A helical protein surface that mixes greasy side chains with charged ones poses a double problem: a binder has to cover the nonpolar patches without stranding the charges beside them. Here the target is a Sphingobacterium RNA polymerase sigma factor 70 region 4 type 2 domain-containing protein, possibly just one domain of it, and the binder is a nanobody. All structures and binding effects are computed estimates that experiments would have to confirm.

Target sequence: MKDDLKYVEILCLGHEAGLQYFIAQFGEPLHFFAYKITKNREVSEEIVSESFCKLWQRKEKMETYEMVRSFLFSVTRNACYDHMGSAYQKKISLSHNDWTSIEGKEGDMLGQIIYIELIKQIIQELEKLPKKQAEIFRLSYIEGLDTEEICRVLNTTANNVYFAKSKVLNVLRQNLSKKDMGLYLTLIAWMLPLD

Starting nanobody: EVQLVESGGGLVEAGGSLRLSCVASGLTISDYNMAWFRQVPGQEREFVSHIRGIGDITYYADSVKGRFTISRDNAKNAMYLQMNELKPDDTAVYYCAASKGFGSFRGMAMAYQFWGQGTQVTVSS

Numbering runs sequentially along each chain, without an antibody scheme. Each step makes replacements in the parent sequence, the best design so far, and is judged against it.

## Step 1: positions 53 and 104

Are G53W and S104F a good idea or a bad one? A good one: predicted affinity rises. The binder's G53 in CDR2 and S104 in CDR3 only graze the target. Now W53 lies against target R138 and F104 against target E45, while binder I54 trades target L154 for L139. The rings probably cover the nonpolar stems of these charged side chains, though their contributions cannot be separated. Both enter the parent sequence.

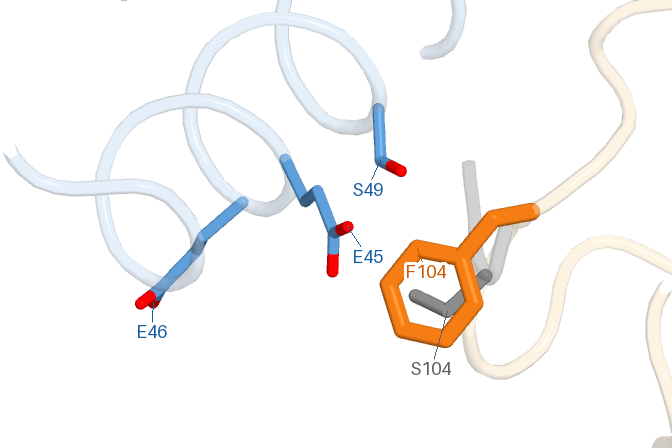
S104F near target E45, E46 and S49, with the old side chain gray, the new one orange and target residues blue. In every panel, a dashed line is a polar contact in that particular model; some don't hold up in repeat predictions, and the text doesn't count them.

## Step 2: positions 55, 102 and 105

Is there any benefit from G55A, F102L and F105H? None: they are a large predicted liability, leaving no reliable binding pose. In the parent, binder G55 skims target V153 and L154, F102 rests on target G27, E28 and H31, and F105 meets target I23, S49 and F52. Polar histidine may suit that last, mostly greasy patch poorly, but any of the replacements could be responsible.

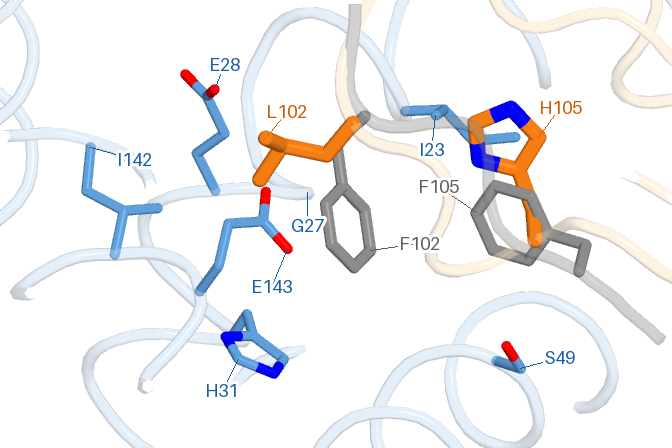
F102L and F105H, laid onto the earlier pose, near target I23, G27, E28, H31 and S49.

## Step 3: positions 105 and 112

Does binding survive F105N and Y112H intact? No, it is predicted to weaken sharply, with no dependable pose. Asparagine puts an amide where binder F105 covers target I23 and F52. Binder Y112 hydrogen-bonds to target Q20 through its backbone, which histidine could also do, so the polar group at 105 is the likelier suspect.

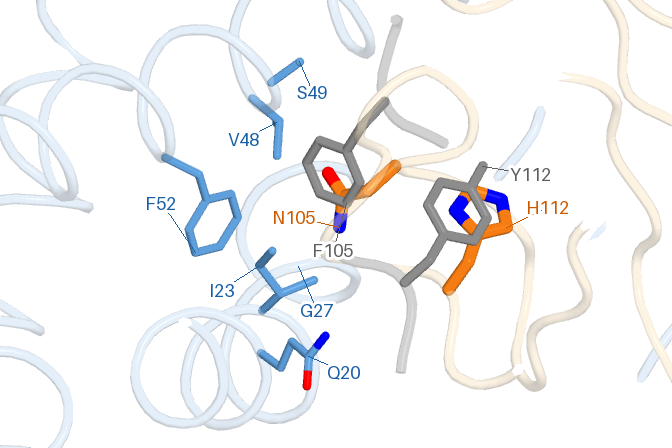
F105N and Y112H with target Q20, I23, V48, S49 and F52.

## Step 4: positions 102 and 106

Do F102D and R106I help or hurt? They hurt badly in the prediction, and no convincing complex forms. Aspartate replaces a binder ring lying against target E28, while isoleucine removes a positive charge at the edge of target E46. Both shifts plausibly work against this acidic surface.

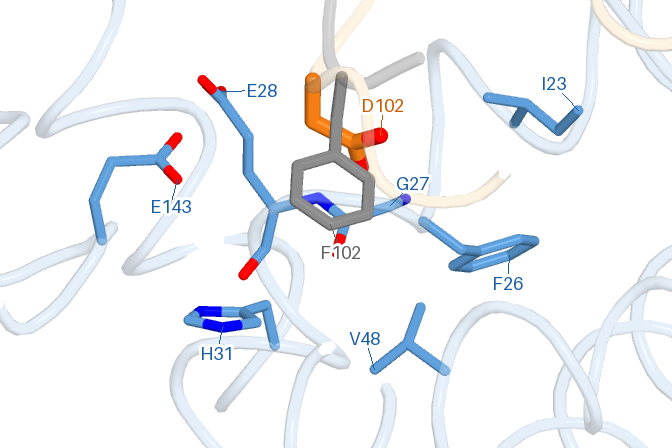
F102D, overlaid on the earlier pose, near target G27, E28, H31 and E143.

## Step 5: positions 29, 99 and 104

Is anything gained from I29F, S99T and F104S? No, predicted binding drops. Binder positions 29 and 99 make no lasting target contact before or after, whereas serine at 104 gives up the ring's packing on target E45. That loss is the simplest explanation, although effects within the nanobody remain possible.

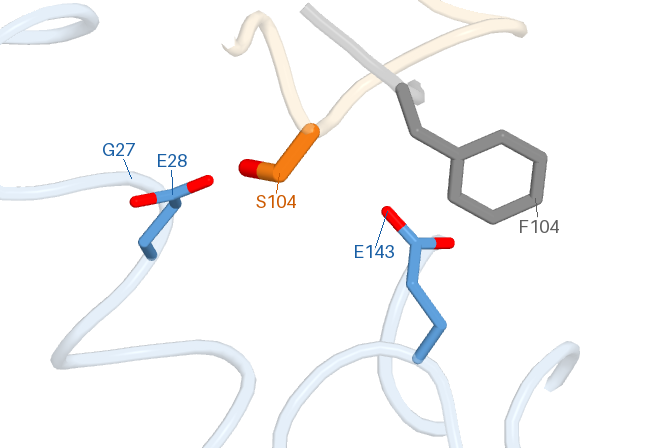
F104S, with the old binder laid onto the new pose, near target G27, E28 and E143.

## Step 6: positions 102 and 112

Does binding withstand F102H and Y112F? Yes, it is predicted to hold about steady. Binder H102 keeps target E28 and exchanges G27 and H31 for R138, while binder F104 picks up target H31 and binder R52 gains a salt bridge to target E135. F112 retains the backbone bond to target Q20, suggesting that the tyrosine hydroxyl is dispensable. The parent stays unchanged.

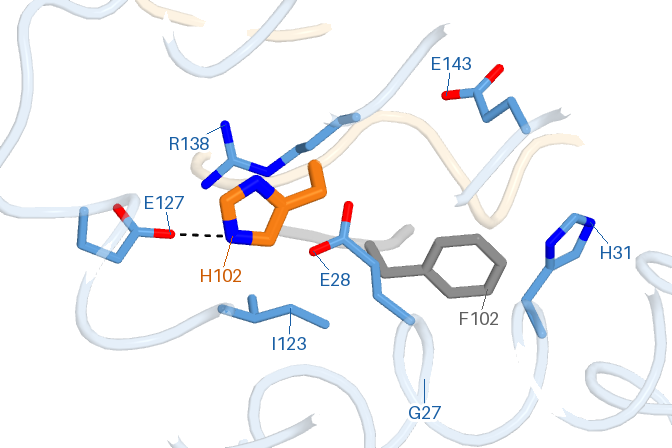
F102H among target G27, E28, H31 and R138.

## Step 7: positions 55 and 104

Are G55L and F104Y wise or unwise? Unwise: predicted binding falls steeply, without a trustworthy pose. Leucine adds bulk where binder G55 skirts target V153 and L154, and tyrosine adds a hydroxyl to the ring on target E45. The loop may need glycine's small size or flexibility, but neither replacement is tested alone.

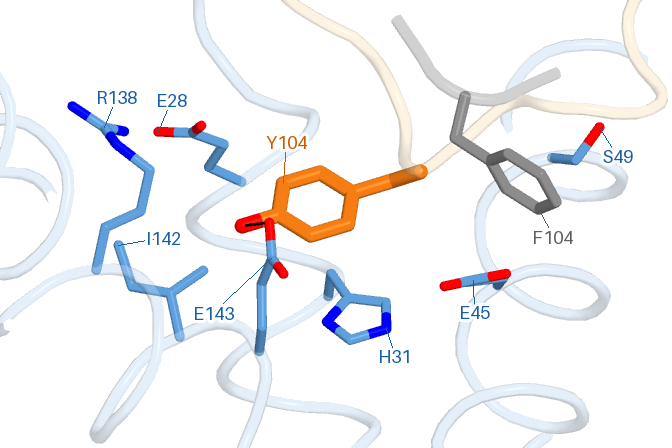
F104Y with target E28, H31, E45 and E143.

## Step 8: positions 102 and 112

Any advantage in F102M and Y112T? None; the predicted penalty is large and the pose unresolved. Methionine replaces the binder ring on target G27, E28 and H31. Threonine branches close to the backbone and might disturb the bond from binder 112 to target Q20, but the contacts do not settle the cause.

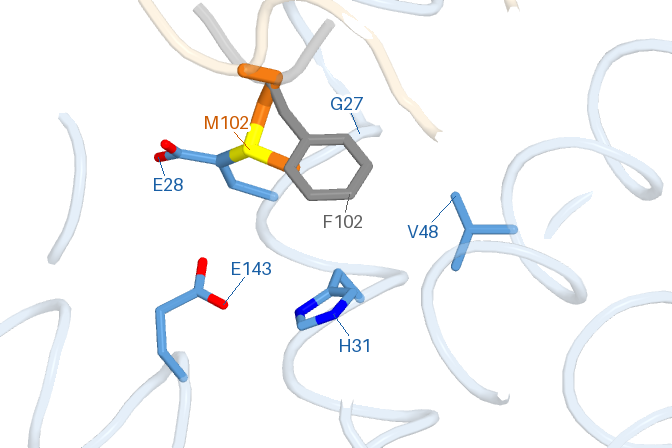
F102M beside target G27, E28 and H31.

## Step 9: positions 110 and 112

Does binding come through M110S and Y112R intact? No, the modelled loss is severe, with no credible pose. Binder M110 lies against target E16, L19 and W56, and both replaced residues make backbone hydrogen bonds to target Q20. Serine is probably too short and polar to cover that patch, and arginine may add to the damage.

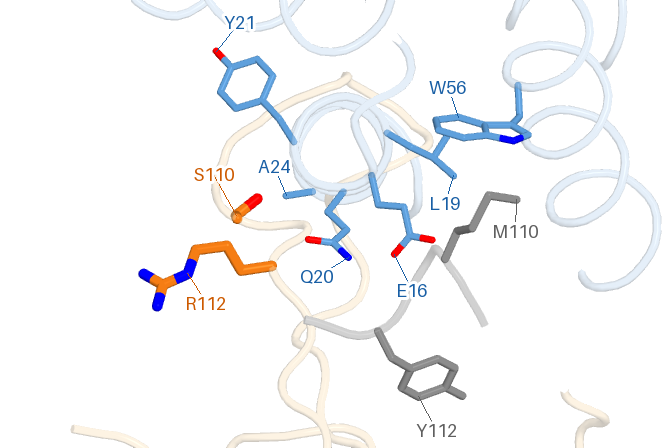
M110S and Y112R, laid onto the earlier pose, near target E16, L19, Q20 and W56.

## Step 10: positions 57 and 105

Are I57L and F105L a good move or a bad one? A good one, with higher predicted affinity. Binder 57 shifts from target L145 to V153. Binder L105 keeps target I23, S49 and F52 and adds V48, suggesting that this patch wants a nonpolar group and need not have a ring.

Nearby, binder R52 gains a salt bridge to target E135, binder I54 leaves target L139 for K132 and L154, and binder F102 loses target H31. Both replacements are carried forward and share the credit.

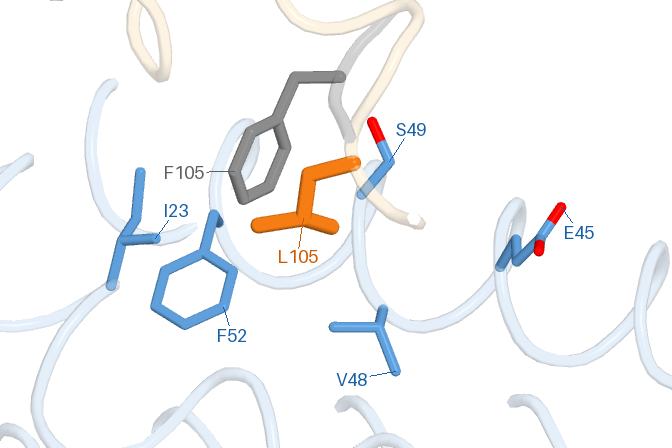
F105L against target I23, V48, S49 and F52.

## Step 11: positions 54 and 102

Is there a benefit from I54S and F102G? No benefit and no harm are predicted. Binder S54 gives up target K132 and L154 but hydrogen-bonds to E135. G102 loses the ring's contacts with target I23, A24 and G27, and only brushes E28. A new salt bridge from binder R106 to target E143 may help compensate. The parent is kept, but neither large side chain appears essential.

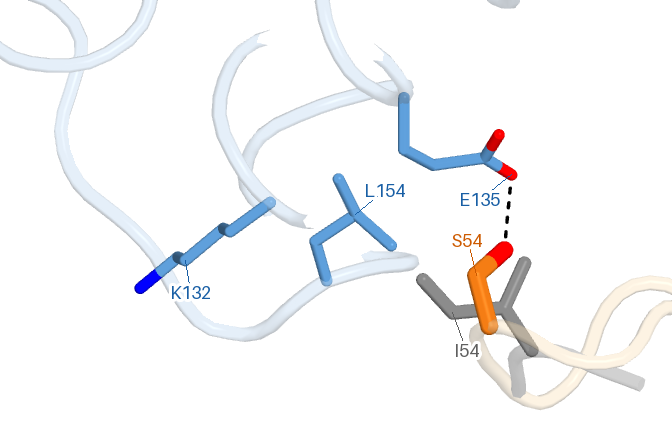
I54S near target K132, E135 and L154.

## Step 12: positions 99, 101 and 102

Does binding survive S99T, G101Y and F102A? Yes, and it is predicted to improve. Binder 99 stays clear of the target, and A102 gives up the ring's contacts with target I23, A24, G27 and E28. Y101, however, reaches target Q20 and A24, where glycine made no stable contact. Moving the ring one position may cover this helix better, though no replacement is isolated. All three join the parent sequence.

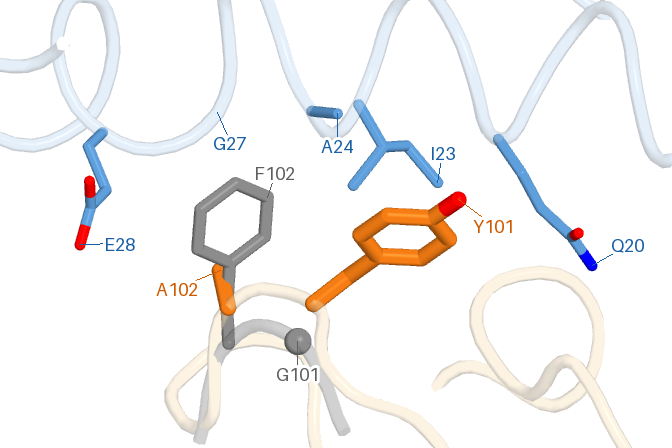
G101Y and F102A along target Q20, I23, A24, G27 and E28.

## Step 13: positions 54 and 56

Are I54F and D56N helpful or harmful? Neither, really: predicted binding holds steady. Binder F54 touches target K132, E135 and L154 just as isoleucine does. Binder 56 bonds to target V153 backbone to backbone, which presumably makes its charge unimportant. The parent stands.

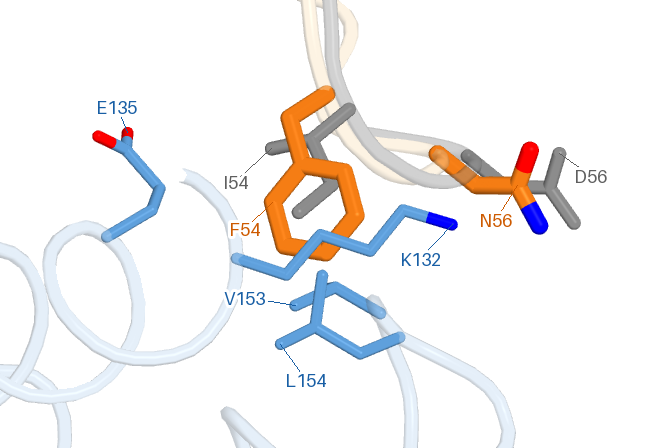
I54F and D56N with target K132, E135, V153 and L154.

## Step 14: positions 31 and 113

Do D31W and Q113S bring any gain? No, they are a large predicted liability. In CDR1, binder W31 merely leans on target K131, where aspartate forms a salt bridge. Binder 113 hardly reaches target Q20 in either form, and binder Y101 loses its contact with that residue. The broken charge pair is the most evident cost.

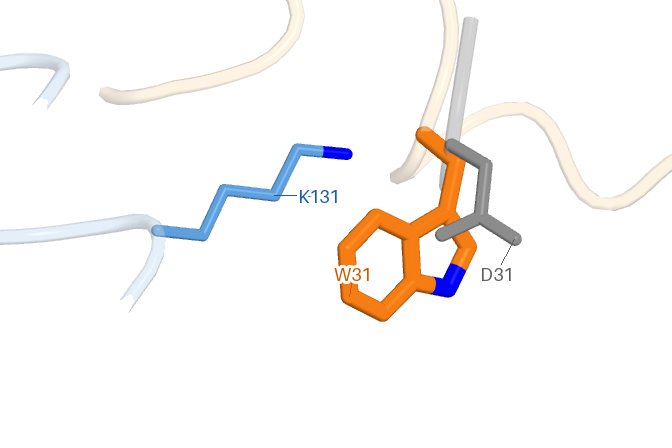
D31W beside target K131.

## Step 15: positions 31, 101 and 104

Does binding stay intact with D31N, Y101S and F104N? No, it weakens in the prediction. Binder N31 reduces the salt bridge with target K131 to a hydrogen bond, and S101 loses target Q20 and only grazes A24. In this parent, binder F104 spans target G27, E28, H31, E45, V48 and E143; asparagine keeps just H31 and a hydrogen bond to the G27 backbone. The new polar bonds apparently cannot repay the lost charge and packing.

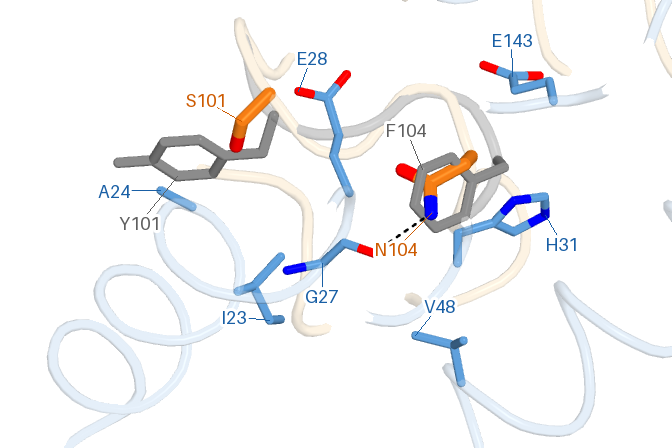
F104N and Y101S near target A24, G27, E28, H31 and V48.

## Step 16: positions 101, 104 and 111

Are Y101W, F104N and A111V a good idea or a bad one? A bad one; predicted binding drops sharply. Binder W101 leaves target Q20 and spreads over I23, A24, G27 and E28. Binder V111 moves firmly onto target I23, which binder L105 loses, and N104 holds only target H31. Despite new backbone bonds from binder L105 and R106 to target E45, the missing ring at 104 and crowding around I23 probably dominate.

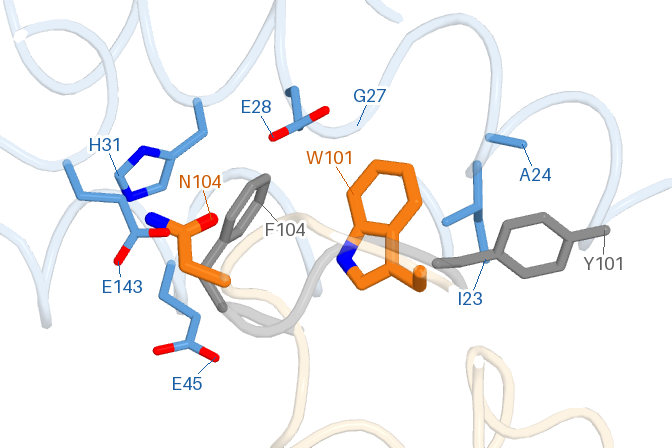
F104N and Y101W among target I23, A24, G27, E28 and H31.

## Step 17: positions 55, 57 and 104

Any benefit from G55D, L57V and F104E? None: the predicted loss is large, and no reliable pose emerges. Aspartate brings charge beside target V153 and L154, and valine shortens the binder's reach toward V153. Glutamate replaces a ring flanked by target E28, E45 and E143, making repulsion a plausible contributor.

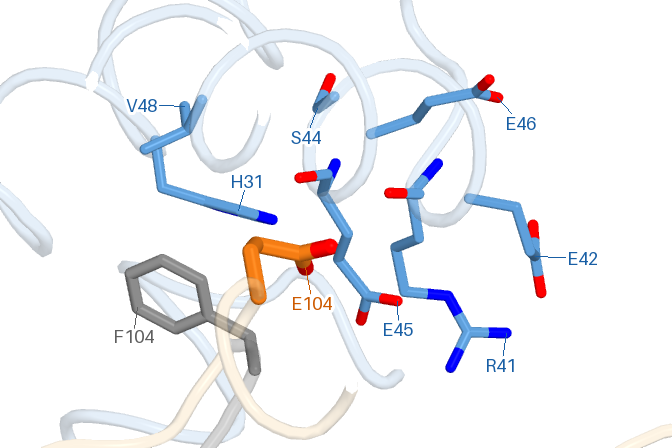
F104E, overlaid on the earlier pose, near target H31, E45 and V48.

## What this target wants

The best design is the one from step 12, carrying G53W, I57L, S99T, G101Y, F102A, S104F and F105L. Its predicted binding is far better than the start's, and its modelled interface is confident.

Final nanobody: EVQLVESGGGLVEAGGSLRLSCVASGLTISDYNMAWFRQVPGQEREFVSHIRWIGDLTYYADSVKGRFTISRDNAKNAMYLQMNELKPDDTAVYYCAATKYAGFLRGMAMAYQFWGQGTQVTVSS

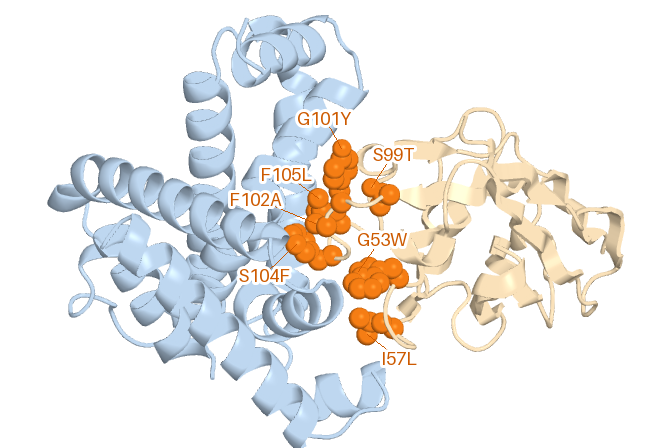
The final complex, with the target pale blue, the binder pale orange and side chains that differ from the start as orange spheres.

The predictions favor a largely nonpolar CDR3: phenylalanine at 104 across target G27, H31, V48 and the neighboring glutamates, leucine at 105 on target I23, V48 and F52, and tyrosine at 101 on target Q20 and A24, with a small residue at 102. Binder M108 covers target F52 and C53, and M110 covers target L19 and W56. In CDR2, W53 lies along target K131, K132 and E135, and L57 meets target V153.

Around this packing, they favor keeping the charge pairs: binder D31 with target K131, binder R52 with target E135 and E143, and binder R106 with target E45. Backbone bonds tie binder 110 and 112 to target Q20, and binder 56 to target V153. Binder positions 54 and 56 tolerate some variety.

The predictions disfavor polar residues at binder 104, 105 and 110, added acids facing the target's glutamates, and the loss of D31, G55 or a phenyl ring at 112. Because replacements always come in groups, each of these preferences remains an inference.